Mutating a minibinder against a Pseudofrankia protein

A tryptophan on a loop, with leucines close by, is the most distinctive residue of this site. It belongs to the target, a helicase-associated domain-containing protein from an unclassified Pseudofrankia, of which the sequence here may be one domain. All structures and binding outcomes below are computed predictions, and none has been measured.

Target sequence: MSAPPDPAAEAEAAEFERGLHAIRVHAAGHGTTEVPHGYVDESGFPLAVWVAVQREAHLEQRLGDARRAALVRLPGWRWLWRLSARLDRCDLLRPHSELENDSSQAR

Starting binder: NLKSIFLRRLRPFTEFQREKSPEMKSLILELERNPNNSSAIRGLKSIRRGGFRLARIVSRYWLAWQAEEAAKKKKKKKGKKKKKQ

Predicted starting complex, target first:
Amino acid sequence: MSAPPDPAAEAEAAEFERGLHAIRVHAAGHGTTEVPHGYVDESGFPLAVWVAVQREAHLEQRLGDARRAALVRLPGWRWLWRLSARLDRCDLLRPHSELENDSSQAR
Amino acid sequence: NLKSIFLRRLRPFTEFQREKSPEMKSLILELERNPNNSSAIRGLKSIRRGGFRLARIVSRYWLAWQAEEAAKKKKKKKGKKKKKQ
Repeated sequence: MSAPPDPAAEAEAAEFERGLHAIRVHAAGHGTTEVPHGYVDESGFPLAVWVAVQREAHLEQRLGDARRAALVRLPGWRWLWRLSARLDRCDLLRPHSELENDSSQAR
Repeated sequence: NLKSIFLRRLRPFTEFQREKSPEMKSLILELERNPNNSSAIRGLKSIRRGGFRLARIVSRYWLAWQAEEAAKKKKKKKGKKKKKQ
């Protein structure tokens, strides 16, 4: 059984793998996945932007379990920009109704 | 060109992160003291939404630029490999 290919979904999946490689390389060289504001790495990959996109996906419950697991294993990974490790384990910033039902999408 | 658009969109994202970093730090410290501070929670959600909006725009243009570059590389390889005799 085959679903119709979705070029946007394929591009998004390739982007995730490219970014995961980039953040792993960054962590190996720096000891942390924390990146400067607006950071673009030496290969030209916009790593700070990519990190923000993954955080959004997580908070909107669009980030699959495998992707979430890969990110949380990274040294210093945080689900908010400068959130402490204590707050990362807390759902203070993740109201389900607001994230799941963004007013435009009522599905 | 798509590279220049990507770079112009990256700047407002970077400036937003820099400008909001002190406010976010202050709100996080307040939540460590009082996790039920609804004003601090709303403030962090607002900053989060602004940052995500800007990041999505930058990501879109970066992806478009990369697709253009990949297409150029395919044309170059096709042209180069035909010249060997």

The binder has 85 residues and meets the target with two helices. Mutations are always in the binder, and each new design is built from and compared with the best so far, called the working design.

Does the version with F6S and S21Q bind better than the starting design?

Prediction: No, binding declines sharply, and no reliable pose emerges. On helix 1, F6 rests on target P46 and S21 hydrogen-bonds to target H37. Serine cannot cover a proline as phenylalanine does, and glutamine may be too long for that hydrogen bond, so either could be responsible.

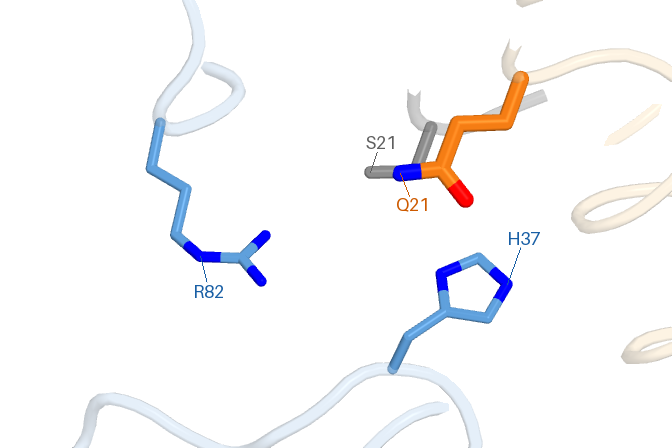
S21Q near target H37 and R82, with the old side chain gray, the new one orange and target residues blue. Here and below, any dashes link polar atoms that lie close in one sampled model; the text follows the consensus of the predictions, so the two can differ.

Are I41M and S59F predicted to strengthen or weaken binding?

Prediction: They strengthen it, and both enter the working design. On helix 2, S59 only grazes target V49 and V53, whereas F59 lies against F45, P46, V49 and W50. Position 41 stays in faint contact with target L92, and binder R48 gains contact with target L80. An aromatic ring filling a hydrophobic patch is the likeliest explanation, though neither mutation is tested alone.

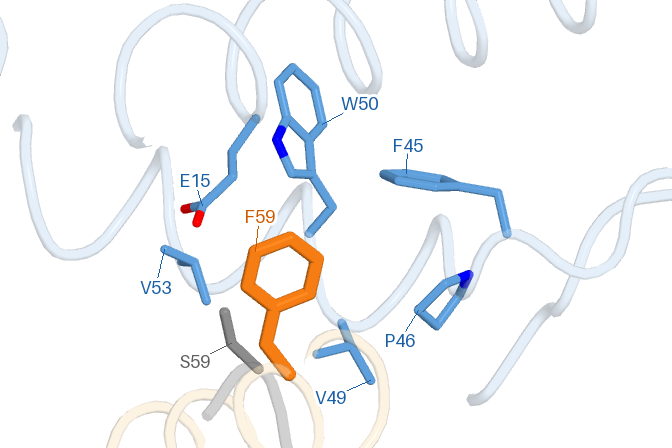
S59F with target E15, F45, P46, V49, W50 and V53.

Is complex formation favored or disfavored by Q17W with R18G?

Prediction: Strongly disfavored, with the binder's placement uncertain. In the working design, Q17 touches target H37 and hydrogen-bonds to the G38 backbone, while R18 brushes H37. Tryptophan may crowd this loop, and glycine may loosen helix 1.

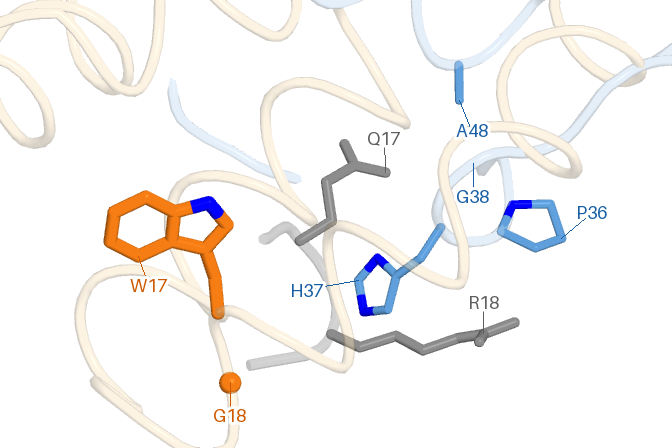
Q17W and R18G, overlaid on the earlier pose, with target P36, H37, G38 and A48.

Do M41N and R56K improve on the working design?

Prediction: No, binding is on a par, and neither is kept. K56 gives up the salt bridge from R56 to target E56, and position 41 remains marginal. Binder F52 trades target A52 and R55 for V53. The salt bridge appears dispensable here.

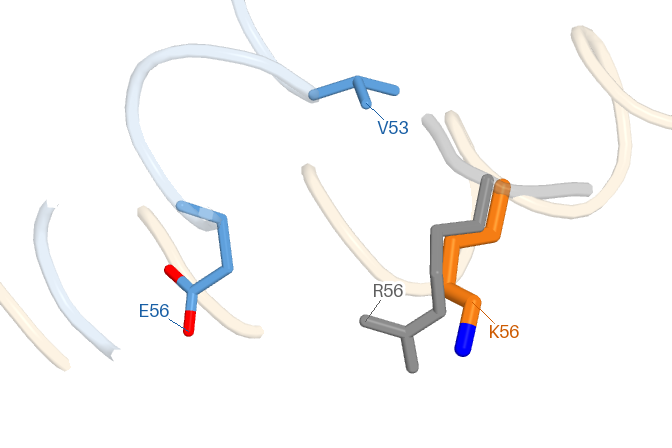
R56K with target V53 and E56.

Do E32Q and K45R strengthen or weaken binding?

Prediction: Neither; binding stays about the same, and the working design stands. Q32 keeps a backbone hydrogen bond with target R86 but loses the contacts E32 makes with S84 and L87. Unlike K45, R45 hydrogen-bonds to the backbone of target L92, which may offset the loss.

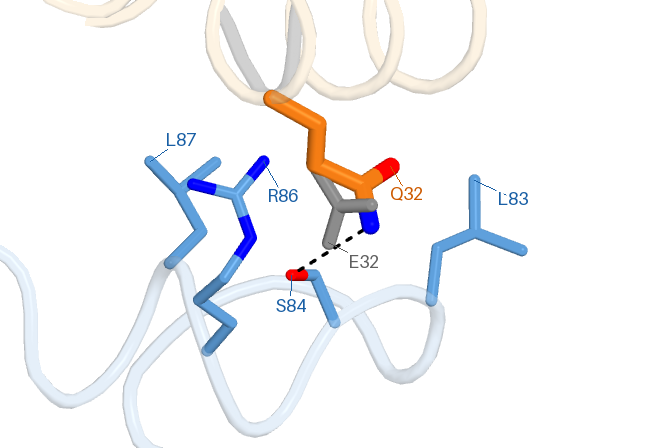
E32Q with target L83, S84, R86 and L87.

Is complex formation favored or disfavored by R18Q with E32L?

Prediction: Heavily disfavored, leaving no dependable pose. Leucine cannot make the hydrogen bond from E32 to target S84, yet the previous design loses that bond without harm. Suspicion falls on leucine itself or on the loss of R18, although that arginine's light contact with target H37 explains little.

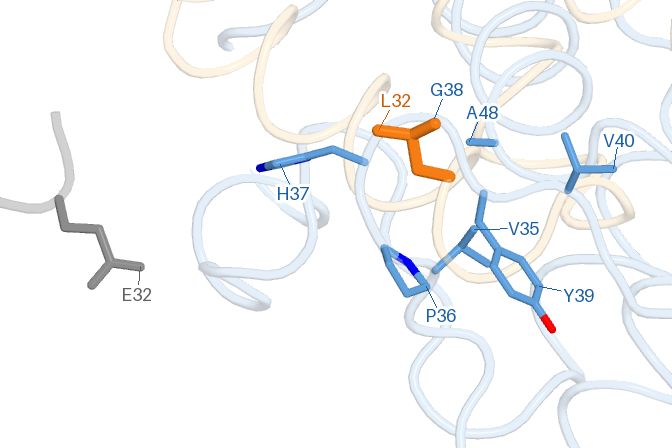
E32L, overlaid on the earlier pose, with target V35, P36, H37, G38, Y39, V40 and A48.

Does the version with T14L and R18H have improved binding?

Prediction: No, binding falls steeply, and the binder cannot be placed with confidence. T14 sits against target G38, where a larger leucine may not fit so near the backbone. R18 is replaced too, so the causes cannot be separated.

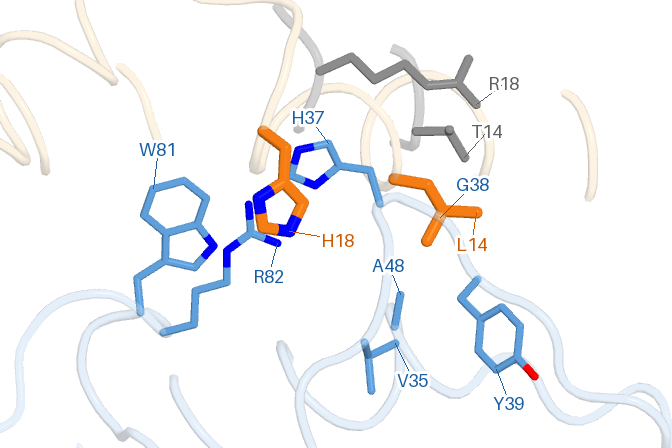
T14L and R18H, overlaid on the earlier pose, with target V35, H37, G38, Y39, A48, W81 and R82.

Are R56N and W62I expected to strengthen or weaken binding?

Prediction: They weaken it greatly, and the pose becomes uncertain. W62 covers target F45 and P46 and hydrogen-bonds to the G44 backbone. Isoleucine has neither the broad ring nor its NH donor. The bridge from R56 to target E56 also goes, but its earlier loss is tolerated, making W62I the likelier cause.

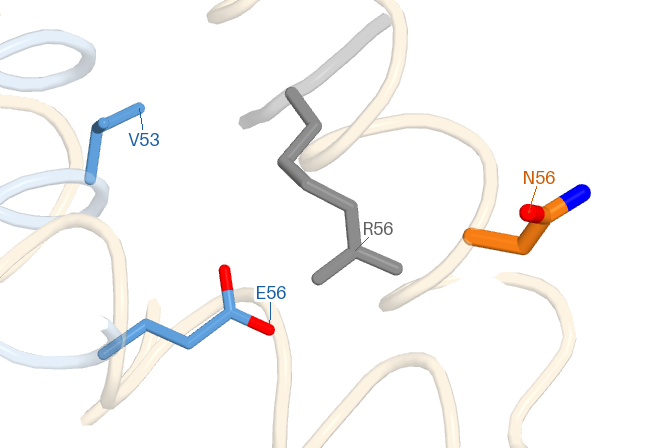
R56N, overlaid on the earlier pose, with target V53 and E56.

Do R18W and R49Q favor or disfavor the complex?

Prediction: They strongly disfavor it. W18 reaches target W81 and the previously uninvolved position 49 hydrogen-bonds to target E60, but the binder shifts and its Q17 loses the bond to target G38. The new contacts seem a poor exchange for the original alignment.

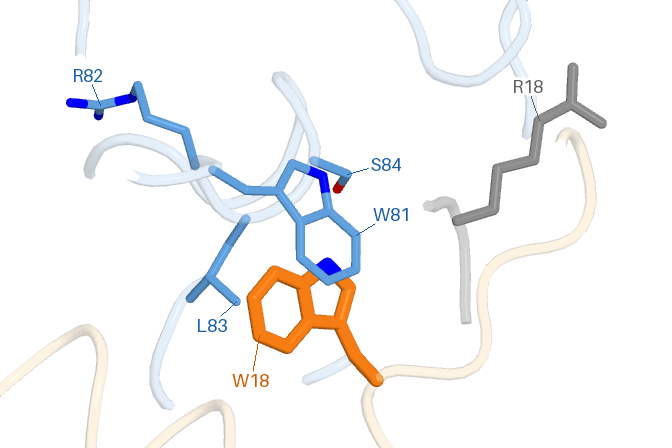
R18W, with the old binder overlaid on the new pose, near target W81, R82, L83 and S84.

Compared with the working design, do R48D and A55K improve binding?

Prediction: No, binding is far weaker, with no trustworthy pose. R48 reaches target L80, which a short, negative aspartate probably cannot do. A55 lies just beside target V49, A52 and V53, a nonpolar surface likely to suit a long, charged lysine poorly.

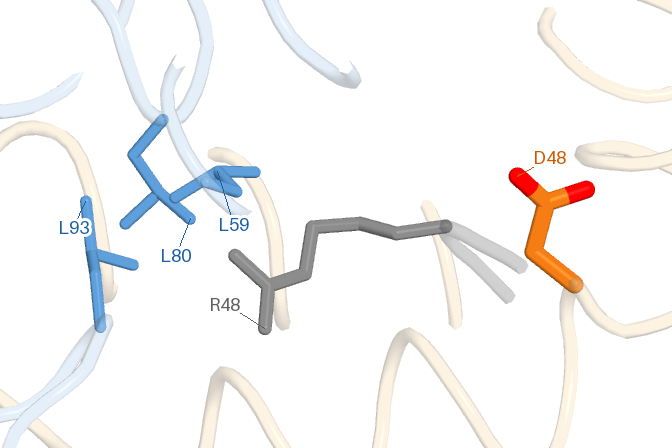
R48D, overlaid on the earlier pose, with target L59, L80 and L93.

Does pairing K25E with L31F strengthen or weaken binding?

Prediction: Neither; binding is much the same, and the pair is set aside. K25 lies on target W81 and L83, close to the like charge of R82, and E25 removes both the packing and the possible repulsion. F31 retains the leucine's contact with target L87 and adds C90. Gains and losses may cancel.

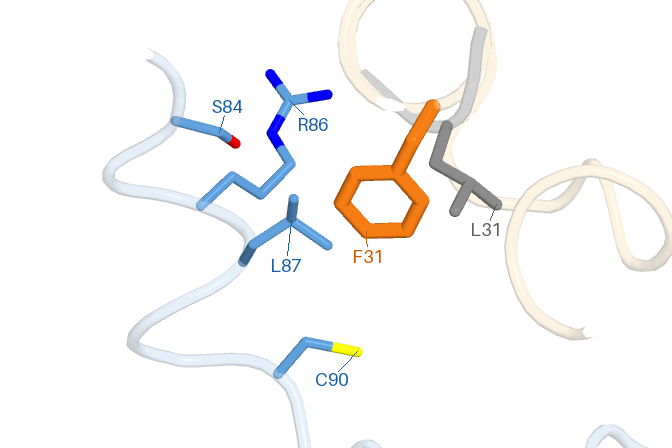
L31F with target S84, R86, L87 and C90.

Is complex formation favored or disfavored by Q17S with L63K?

Prediction: Favored, and both join the working design. Where L63 merely touches target E15, K63 also forms a salt bridge with it, and binder F59 now reaches E15 too. S17 stays against target H37 but gives up the hydrogen bond to G38. Matching the glutamate's charge plausibly drives the gain, though the smaller serine may contribute.

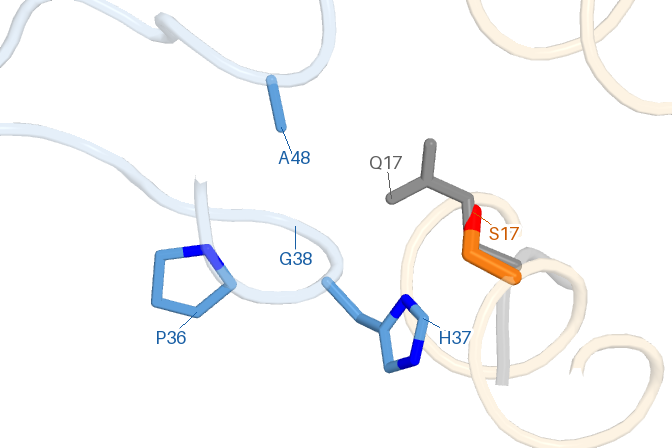
Q17S with target P36, H37, G38 and A48.

Does the version with I28T and G51H bind better than this working design?

Prediction: No, binding is comparable, and neither is adopted. Position 28 keeps target L83 and exchanges W81 for L87. H51 meets target A52 and W81, where glycine has no lasting contact, and binder I47 also reaches W81. The packing seems to be redistributed without net benefit.

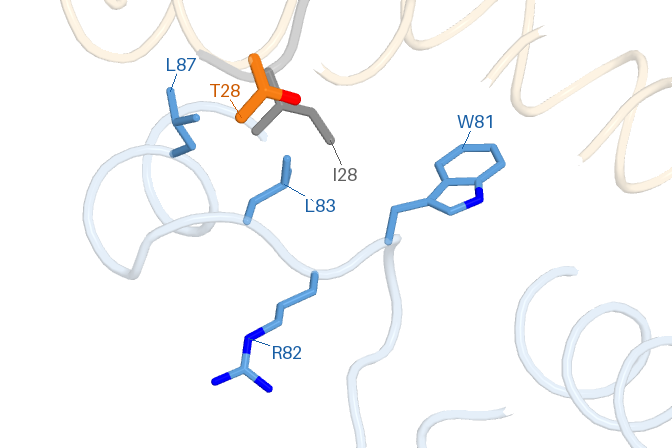
I28T with target W81, R82, L83 and L87.

Do I28T and R48Y strengthen or weaken binding?

Prediction: Neither; binding holds about level, so the working design is unchanged. T28 again loses target W81. R48 lies along target L59 and L80 and hydrogen-bonds to the L92 backbone, whereas Y48 contacts L80, W81, L92 and L93 and bonds to the W81 backbone. Tyrosine apparently offers a similar mix of reach, packing surface and hydrogen bonding.

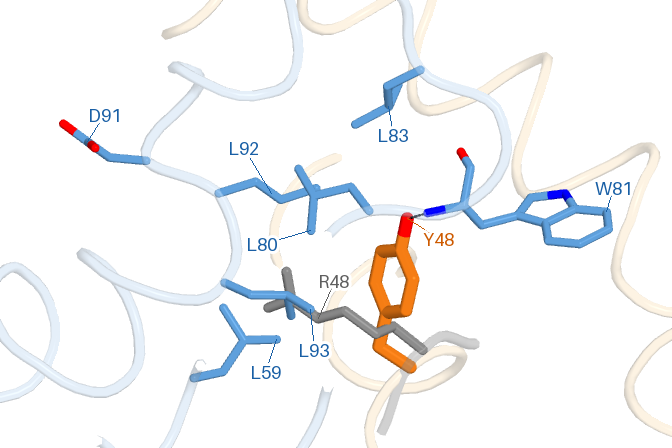
R48Y with target L59, L80, W81, L83, D91, L92 and L93.

Is the complex favored or disfavored by R18K with E32Q?

Prediction: Strongly disfavored, with no convincing bound arrangement. In the current working design, R18 rests on target H37 and E32 on target L87. Since E32Q is tolerated in an earlier pairing, R18K is the main suspect. Positive charge alone may not replace arginine's flat guanidinium group.

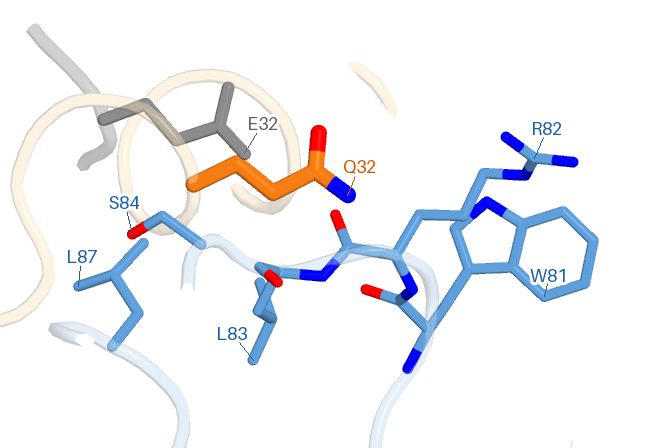
E32Q, overlaid on the earlier pose, with target W81, R82, L83, S84 and L87.

Does binding improve with R18N and F52L?

Prediction: No, it declines severely, and the pose is unresolved. F52 spans target A52, R55, E56 and L59, a stretch of helix that leucine would probably cover less fully. Losing the arginine beside target H37 could also account for the result.

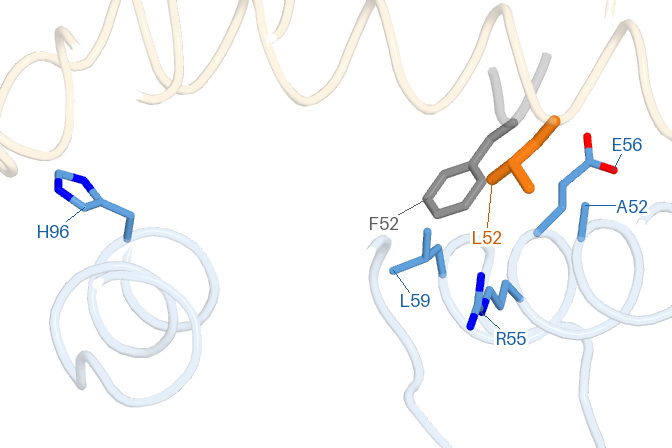
F52L with target A52, R55, E56, L59 and H96.

Are L10R and T14S predicted to strengthen or weaken binding?

Prediction: They weaken it greatly, and no clear placement is found. L10 skims target G38, V40 and V49, so arginine would bring bulk and charge to a nonpolar spot. Serine removes a methyl group that may help T14 fit against target G38.

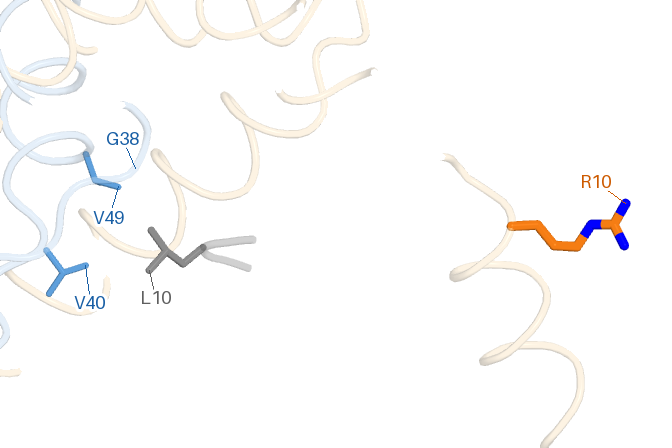
L10R, overlaid on the earlier pose, with target G38, V40 and V49.

Do R18I and I28T favor or disfavor complex formation?

Prediction: They disfavor it by a wide margin. The binder shifts, with position 18 moving from target H37 to W81 and position 28 from target W81 and L83 to L87. Binder F6 loses target P46, and F13 loses target G38 and A48. Because I28T is tolerated in other pairings, R18I is the more probable cause, echoing the shift seen with W18.

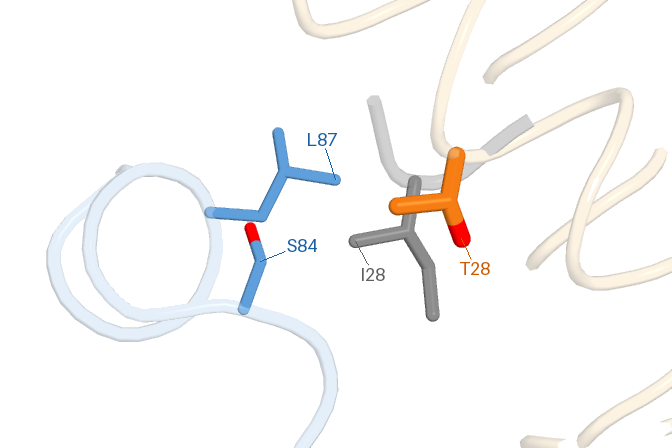
I28T, with the old binder overlaid on the new pose, near target S84 and L87.

Does the version with L10S and W62V have improved binding?

Prediction: No, binding drops far below that of the working design, with no reliable pose. Valine cannot reproduce the hydrogen bond from W62 to target G44 and offers less surface to F45 and P46. This agrees with the design containing W62I, although a polar serine at position 10 may share the blame.

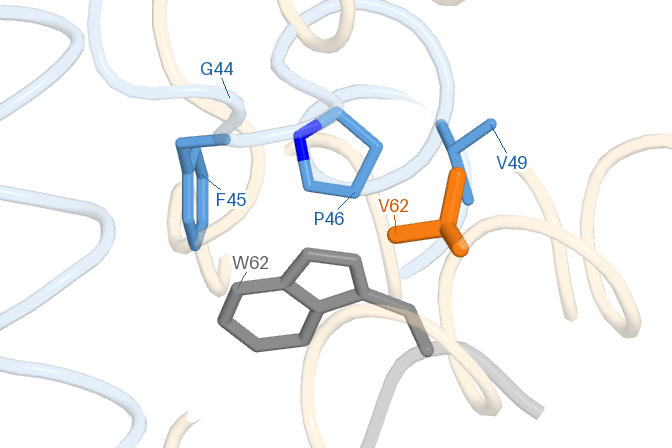
W62V, overlaid on the earlier pose, with target G44, F45, P46 and V49.

The best design overall carries Q17S, I41M, S59F and L63K. It is predicted to bind better than the start, and its interface is modelled with confidence.

Final binder: NLKSIFLRRLRPFTEFSREKSPEMKSLILELERNPNNSSAMRGLKSIRRGGFRLARIVFRYWKAWQAEEAAKKKKKKKGKKKKKQ

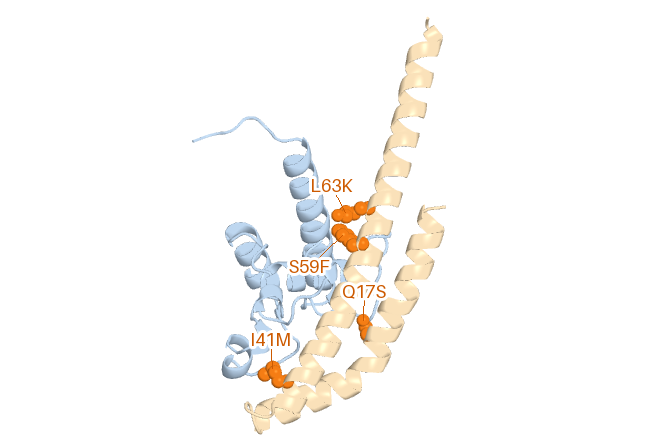
The whole final complex, with the target pale blue, the binder pale orange and side chains that differ from the start as orange spheres.

Because the mutations come in pairs, the needs of single positions are inferences. The predictions favor aromatic cover for the target's hydrophobic patch around F45, P46, V49 and W50, supplied by binder F6, F13, F59 and W62, with the tryptophan also bonding to target G44. They favor lysine at position 63 opposite target E15. Further along the interface, they support keeping F52 against the target helix and a large side chain able to pack and hydrogen-bond at position 48, either arginine or tyrosine.

Beside target H37 and G38, the predictions favor threonine at binder position 14, a modest polar residue at 17 and arginine at 18, since every design replacing that arginine fares far worse. Positions 25, 28, 31, 41, 45 and 51 appear more forgiving. The changes to avoid are shrinking the aromatic residues, crowding the target's H37 loop, shortening position 48 to an acid, and placing charge at positions 10 or 55, which face nonpolar surface.